Researcher: The target is a helix-turn-helix type 11 domain-containing protein from Desulfobacterales, possibly just one domain of it, and the binder is a nanobody.

Target sequence: MSMDQLNKIKEILENHVGKENQISSGDIGPQIGIQEDATHVQVRNLIREAIEKLRIPIGGSSRGYYLIKDEAELKQYTDSIDKRMEKMKKRKEIIEQAFDEYY

Starting nanobody: QVQLQESGGGLVQPGGSLRLSCAASGSVFSIDDMGWYRQAPGKQRELVAAIDFAGNTDYADSVKGRFTISRDNAKNTVYLQMNSLKPEDTAVYYCTAWDLFSGELYWGQGTQVTVSS

Structure prediction before any mutation:
Amino acid sequence: MSMDQLNKIKEILENHVGKENQISSGDIGPQIGIQEDATHVQVRNLIREAIEKLRIPIGGSSRGYYLIKDEAELKQYTDSIDKRMEKMKKRKEIIEQAFDEYY
Amino acid sequence: QVQLQESGGGLVQPGGSLRLSCAASGSVFSIDDMGWYRQAPGKQRELVAAIDFAGNTDYADSVKGRFTISRDNAKNTVYLQMNSLKPEDTAVYYCTAWDLFSGELYWGQGTQVTVSS
Repeated sequence: MSMDQLNKIKEILENHVGKENQISSGDIGPQIGIQEDATHVQVRNLIREAIEKLRIPIGGSSRGYYLIKDEAELKQYTDSIDKRMEKMKKRKEIIEQAFDEYY
Repeated sequence: QVQLQESGGGLVQPGGSLRLSCAASGSVFSIDDMGWYRQAPGKQRELVAAIDFAGNTDYADSVKGRFTISRDNAKNTVYLQMNSLKPEDTAVYYCTAWDLFSGELYWGQGTQVTVSS
């Protein structure tokens, strides 16, 4: 994947600031010369690379991608991740307690 | 893989109410956004409502104040309470589930909602 495609992703998302201004994978692909099926694997891979290599704070949802605009929006994004992590932690604790109780 | 099982569609008179349900099963550990899209005959599929794992909601303007999305994270189930239904709400309603890690969007088979006198 080329730096030109990653820079195009950055430019597109700079015009889609905030969760209310999301752009779908289906609308991103054609703008960067990608045609793909409904799964949009190539666009998703480029978004991941743009975050990792260009260090841009790209948020994602079922509706598409956006540039995270402020700390409040960042908190909304990370709160969802944190709640998922807490559910996993609780499952671990329950199994550990059940093991101790059984033996 | 994620399987989505929808229920609750049907025929209702204008001004009536319906409640849609959708349960996700399979590899659901990283499912975040769940929601509903709809497609009326001859129209493009459109977002109706979405809710993330933390409970943040988003609604299409056309349904705000009439529809309420909610979820039960323990059951991996999303609900859509549809009140004050109008003929223009007639569509096939599709459940969606979005995987946070892969970015994949899963779709249900759809349930018909018909608002007619």

Where does the nanobody sit?

Modeller: Mainly against a target helix carrying S80, I81, K83, R84 and M88, and a loop carrying S61, S62 and R63. Numbering is sequential along each chain, with no antibody scheme. Every structure and outcome here comes from computation, not from measurement.

Researcher: The starting nanobody is our baseline. Its F29, in CDR1, rests on target M88 and hydrogen-bonds to R84 through the backbone. Its W98, in CDR3, lies against target G60, S61 and S62. Does the F29L, W98S variant show enhanced predicted affinity?

Modeller: No, diminished, and the model cannot place it reliably. Both mutations remove aromatic rings, so lost contact surface is a plausible cause, though their effects cannot be separated.

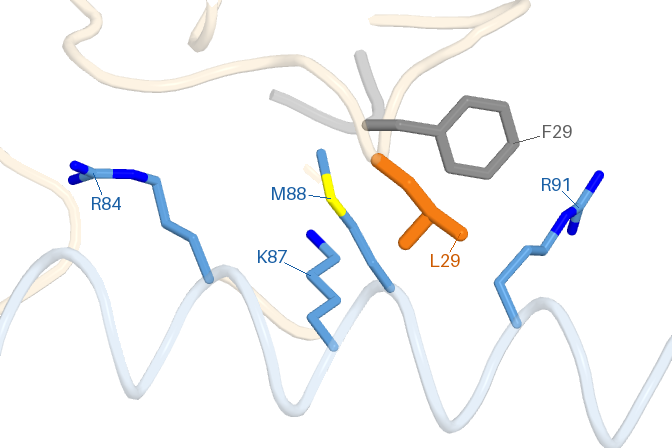
F29L near target R84, K87, M88 and R91, with the old side chain gray, the new one orange and target residues blue. These views use one predicted model apiece and draw its polar contacts as dashes; a bond that most other predictions lack is treated as absent in the text.

Researcher: Take F29Y with L100M, where the CDR3 leucine contacts target I81. Is this variant predicted to strengthen or weaken binding?

Modeller: Neither; predicted binding stays about the same, and the baseline stands. Y29 keeps the backbone bond to R84 but loses M88, while M100 still meets I81. Both swaps preserve much of the original chemistry, which may explain the tolerance.

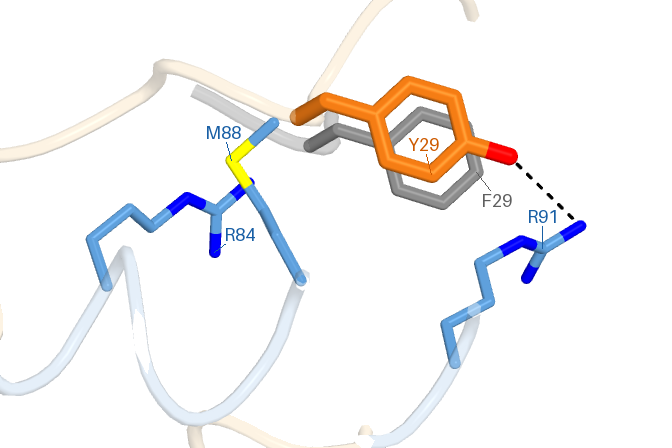
F29Y with target R84, M88 and R91.

Researcher: Binder S30 and I31 only graze target R84, while F53 in CDR2 leans on K83 and R84. Would S30A, I31K and F53V together outcompete the baseline?

Modeller: No, the prediction is that this variant would lose, and no dependable pose emerges. A lysine near R84 could be repelled, and valine offers less surface than phenylalanine, but neither explanation is isolated.

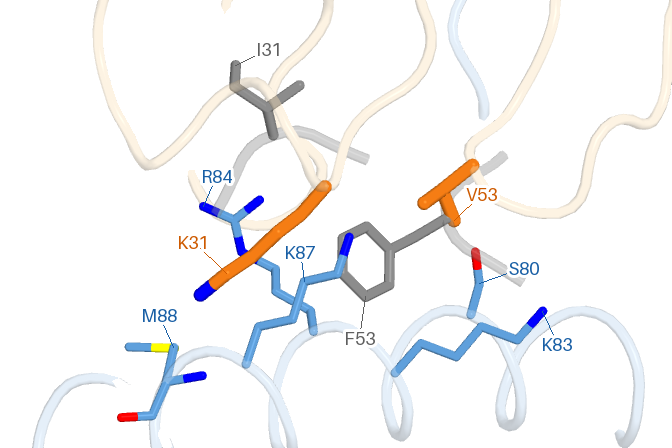
F53V and I31K beside target S80, K83, R84, K87 and M88.

Researcher: Evaluate F29W, D52L and E104Y: better binder, worse or equivalent? Besides F29's contacts, binder D52 brushes target K19 and S80, and E104 brushes R44.

Modeller: A worse binder by prediction, with its placement uncertain. Removing acids near basic target residues may hurt, or tryptophan may be too bulky at 29.

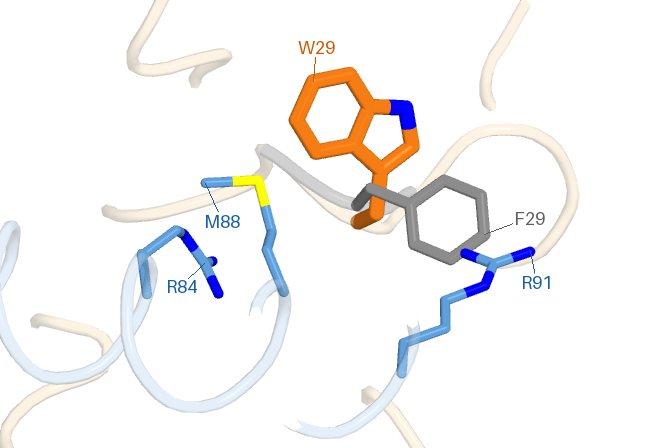
F29W among target R84, M88 and R91.

Researcher: Suppose N56H and L100I are present. N56, in CDR2, just reaches target Q76, and L100 sits on I81. Does the nanobody become a poorer binder?

Modeller: No, a better one is predicted, and it becomes the baseline. H56 lies against Q76 and D79 and hydrogen-bonds to D79, while I100 meets Y77. Histidine's ring offers both surface and a hydrogen-bond donor, and isoleucine's branching may suit the hydrophobic patch. Either could supply the gain.

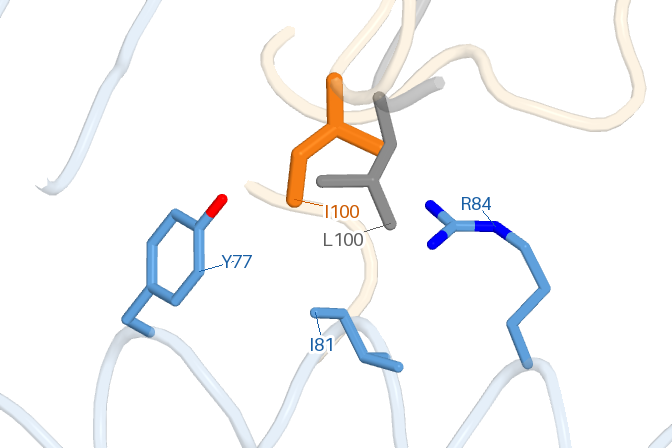
L100I with target Y77, I81 and R84.

Researcher: Binder D58 forms a salt bridge with target R63, and L105 touches S62. Does the D58E, L105Y variant show enhanced computed affinity?

Modeller: No, diminished, with no trustworthy pose. The charge is preserved but both side chains grow, so space beside this target loop may be limited.

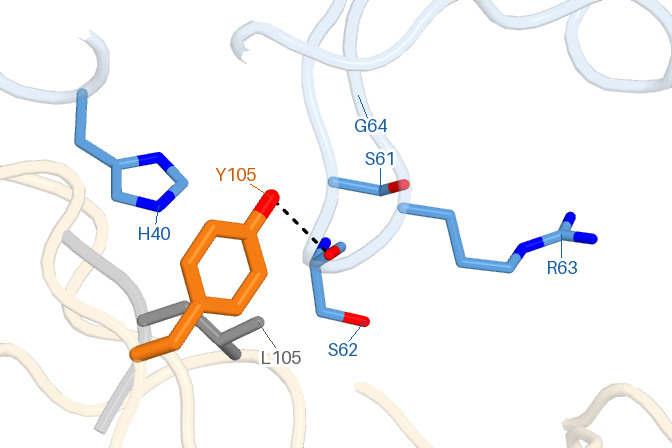
L105Y near target H40, S61, S62, R63 and G64.

Researcher: Consider D33E, S102T and G103E. Binder D33 contacts target S61, hydrogen-bonds to S62 and pairs with R63. S102's backbone bonds to R44, and G103 skims R44 and Y65. Is binding predicted to strengthen or weaken?

Modeller: To strengthen, so all three mutations join the baseline. E33 keeps the bonds to S62 but gives up S61 and R63, and T102 keeps the bond to R44. E103 lies against R44 and Y65, hydrogen-bonding to the tyrosine. Binder framework residue Y37 also bonds to S62. Filling the space at 103 with an acid beside an arginine plausibly helps, even though binder D58 now sits near the like-charged target E20.

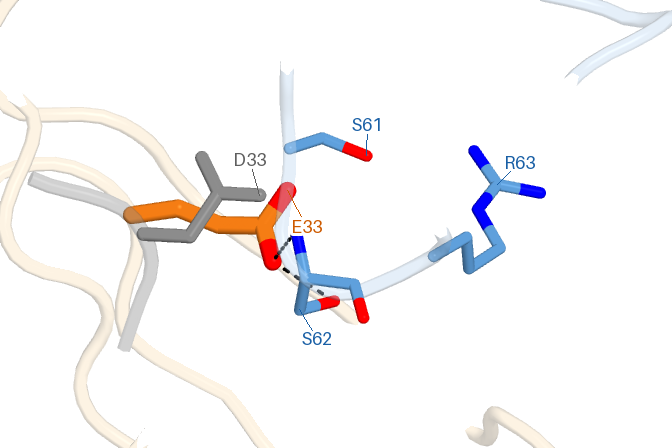
D33E against target S61, S62 and R63.

Researcher: Binder F29 now rests on target R84 and M88, and A54 on D79 and S80. Would F29E with A54G outcompete the baseline?

Modeller: No, the model suggests it would lose. E29 retains only the backbone bond, and G54 makes faint contact with S80 and K83. Binder D58 gains a salt bridge to K19, but D32 loses one to R84, and H56 no longer presses on D79. Added charge apparently fails to make up for lost nonpolar contact.

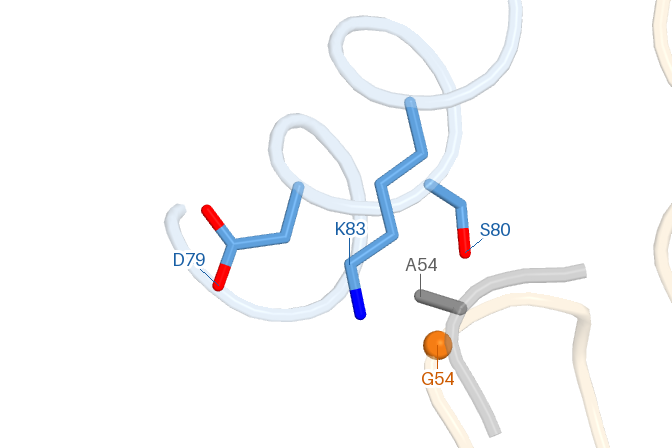
A54G beside target D79, S80 and K83.

Researcher: Evaluate A54L with I100T. The alanine sits against target D79 and S80, and the isoleucine against Y77 and I81.

Modeller: A much worse binder in the prediction, and one the model cannot position. Leucine may crowd the helix, while threonine puts a hydroxyl into a hydrophobic contact.

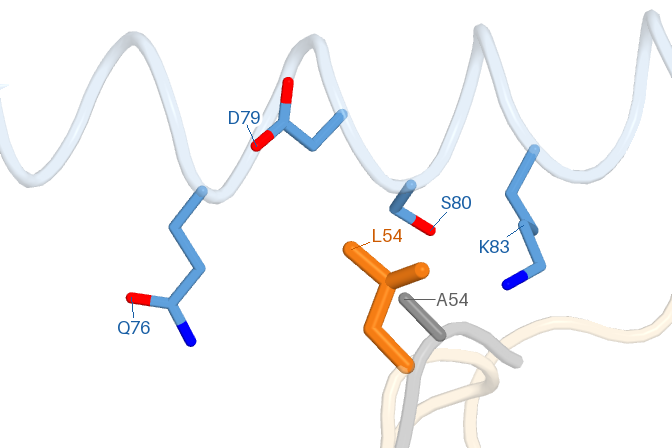
A54L with target Q76, D79, S80 and K83.

Researcher: Suppose we have S30N and F53N. S30 has only a glancing contact with target R84, and F53 lies on K83 and R84. Is this a poorer binder?

Modeller: No, it is predicted to be far better, and it is the new baseline. N30 makes a backbone hydrogen bond to R84. N53 bonds to both the side chain and backbone of S80 and nestles against S80 and K83. Binder F29 extends to K87 and R91, although D32 loses its bond to S80. A compact amide may suit this polar stretch of helix and let CDR1 settle, but the two mutations share the credit.

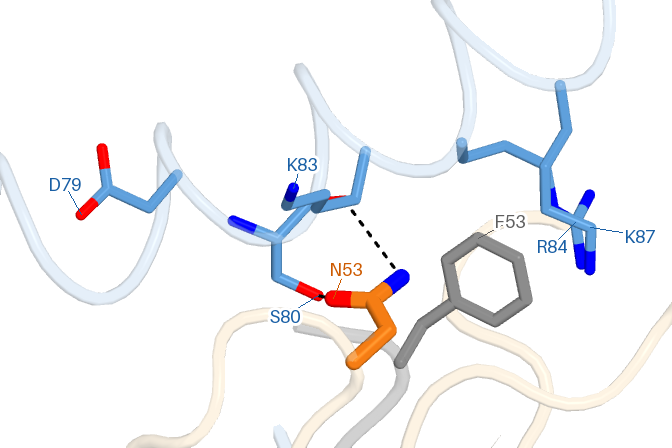
F53N among target D79, S80, K83, R84 and K87.

Researcher: Binder W98 covers target G60 to S62 and bonds to the S61 backbone, while L105 touches S62. Does W98Y with L105W show enhanced predicted affinity?

Modeller: No, greatly diminished. Y98 still meets S61 and S62 but loses G60 and the hydrogen bond, and W105 stays on S62. Binder Y37 loses its bond to S62, and I100 leaves S80 and I81. Tyrosine lacks the indole NH, and extra bulk at 105 may displace CDR3.

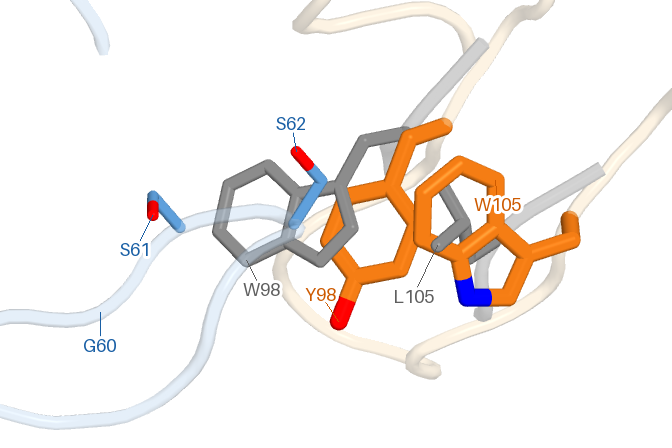
W98Y and L105W along target G60, S61 and S62.

Researcher: What about E33K, I100G and L105I? E33 hydrogen-bonds to target S62, I100 contacts Y77, S80 and I81, and L105 adjoins S62. Is binding predicted to strengthen or weaken?

Modeller: To weaken sharply, with no convincing pose. Lysine cannot accept hydrogen bonds as glutamate does and brings positive charge near R63, while glycine removes the hydrophobic side chain. Either might be enough.

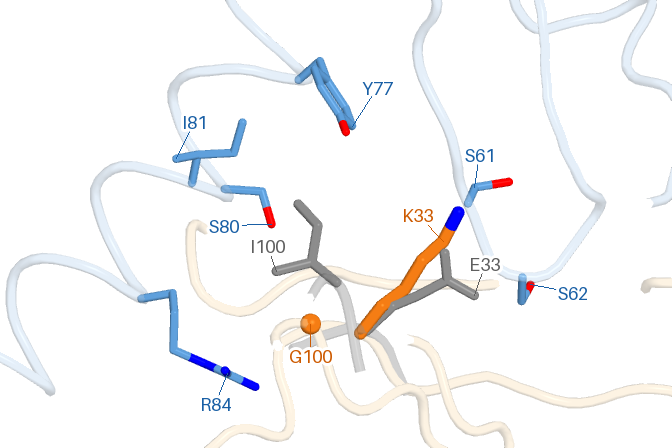
E33K and I100G, overlaid on the earlier design's pose, with target S61, S62, Y77, S80, I81 and R84.

Researcher: Binder D32 forms a salt bridge with target R84, and E33 bonds to S62. Would D32M with E33D outcompete the baseline?

Modeller: No, it is expected to lose badly, and its pose is unresolved. Methionine cannot form that salt bridge. Aspartate at 33 reaches S62 in earlier designs, which puts more suspicion on D32M, though the shorter acid may fit this baseline less well.

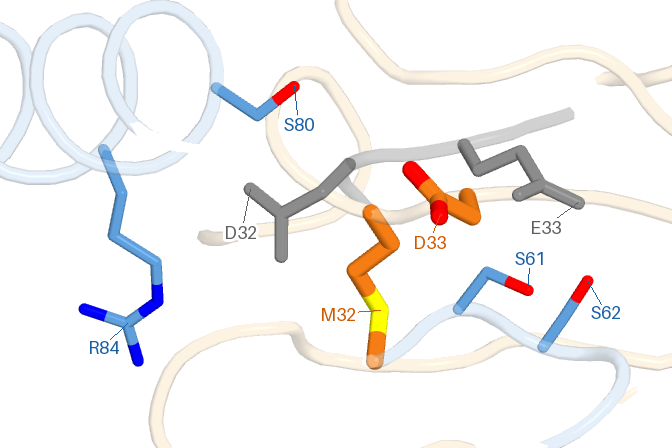
E33D and D32M near target S61, S62, S80 and R84.

Researcher: Evaluate D52G with T102L. D52 lightly touches target Q76 and S80, and T102's backbone bonds to H40 and R44.

Modeller: A far worse binder, as modelled. G52 has no stable contact, and L102 keeps only the R44 bond. Binder D58 gains K19 and I100 gains R84, but F29 and N30 lose contacts with R84, and H56 loses packing on D79. Glycine might loosen CDR2, though the local contacts don't explain so large a drop.

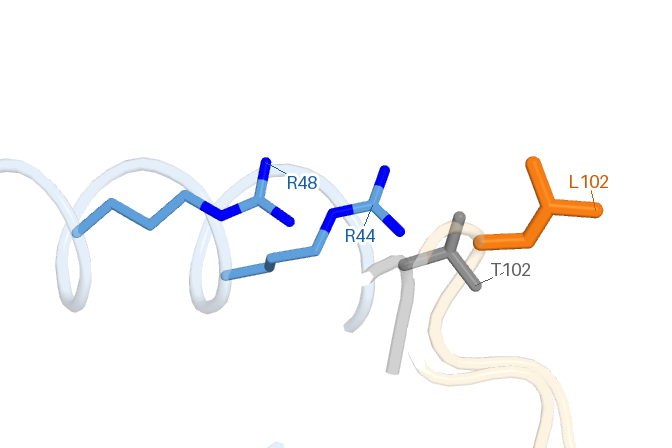
T102L with target R44 and R48.

Researcher: Suppose F29G, N53D and D58N are present. F29 spans target R84, K87, M88 and R91, N53 bonds to S80, and D58 pairs with R63. Is this a poorer binder?

Modeller: Yes, much poorer by prediction. G29 hardly reaches R84 and K87, and N58 touches R63 without a salt bridge. D53 trades the S80 bonds for salt bridges to K83 and R84, while binder N30 and D32 lose their links to R84. The new charge pairs seem unable to repay those losses.

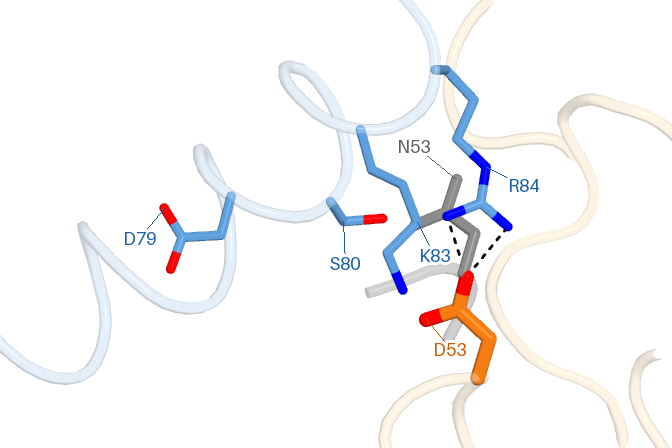
N53D beside target D79, S80, K83 and R84.

Researcher: With binder E33 bonded to target S62 and I100 against Y77, S80 and I81, does the E33V, I100L variant show enhanced predicted affinity?

Modeller: No, it is much diminished, and the model finds no reliable placement. Valine's side chain cannot hydrogen-bond to S62. Leucine at 100 is tolerated in the starting design, so E33V is the likelier cause.

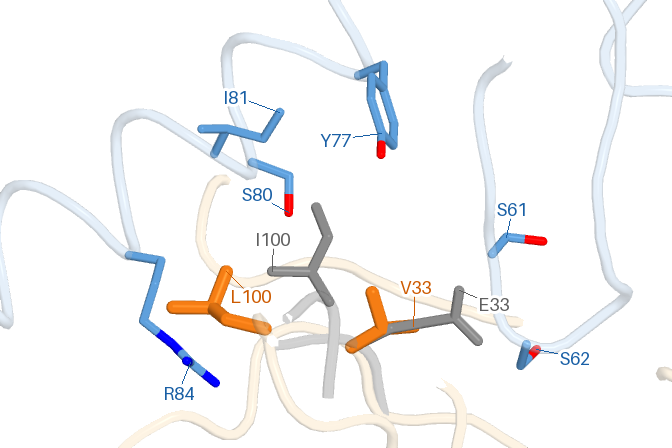
I100L and E33V, superimposed on the earlier design's pose, with target S61, S62, Y77, S80, I81 and R84.

Researcher: Which design comes out best, and what does this target want?

Modeller: The one carrying S30N, D33E, F53N, N56H, L100I, S102T and G103E. Its predicted binding is far better than the start's, with moderate confidence in the interface.

Final nanobody: QVQLQESGGGLVQPGGSLRLSCAASGSVFNIDEMGWYRQAPGKQRELVAAIDNAGHTDYADSVKGRFTISRDNAKNTVYLQMNSLKPEDTAVYYCTAWDIFTEELYWGQGTQVTVSS

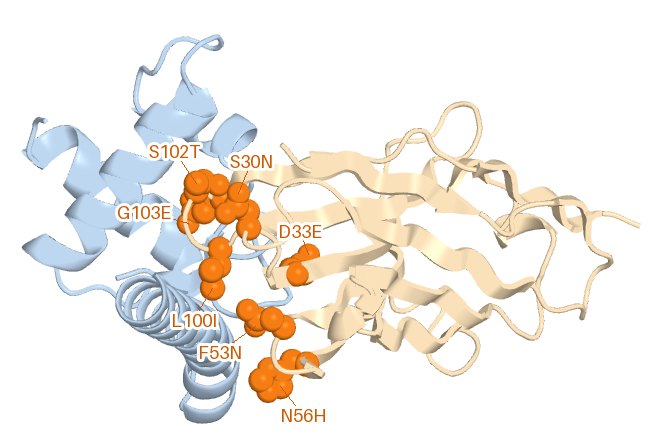
The whole final complex, with the target pale blue, the binder pale orange and side chains that differ from the start as orange spheres.

Modeller: Along the target helix, the predictions favor an aromatic binder F29 by M88, a small A54, and a hydrophobic I100 on Y77 and I81. Polar partners complete that face: N53 for S80, H56 for D79, and N30's backbone and the acids D32 and D99 for R84.

At the target loop, they favor binder W98 across G60 to S62, E33 and Y37 bonding to S62, and D58 paired with R63. Nearby, T102's backbone holds target H40 and R44, and E103 meets R44 and Y65.

They disfavor variants that strip the ring from 29, replace W98, remove the acids at 32, 33 or 52, enlarge 54 or 105, or put glycine or threonine at 100. Since these mutations always come in groups, each preference remains an inference.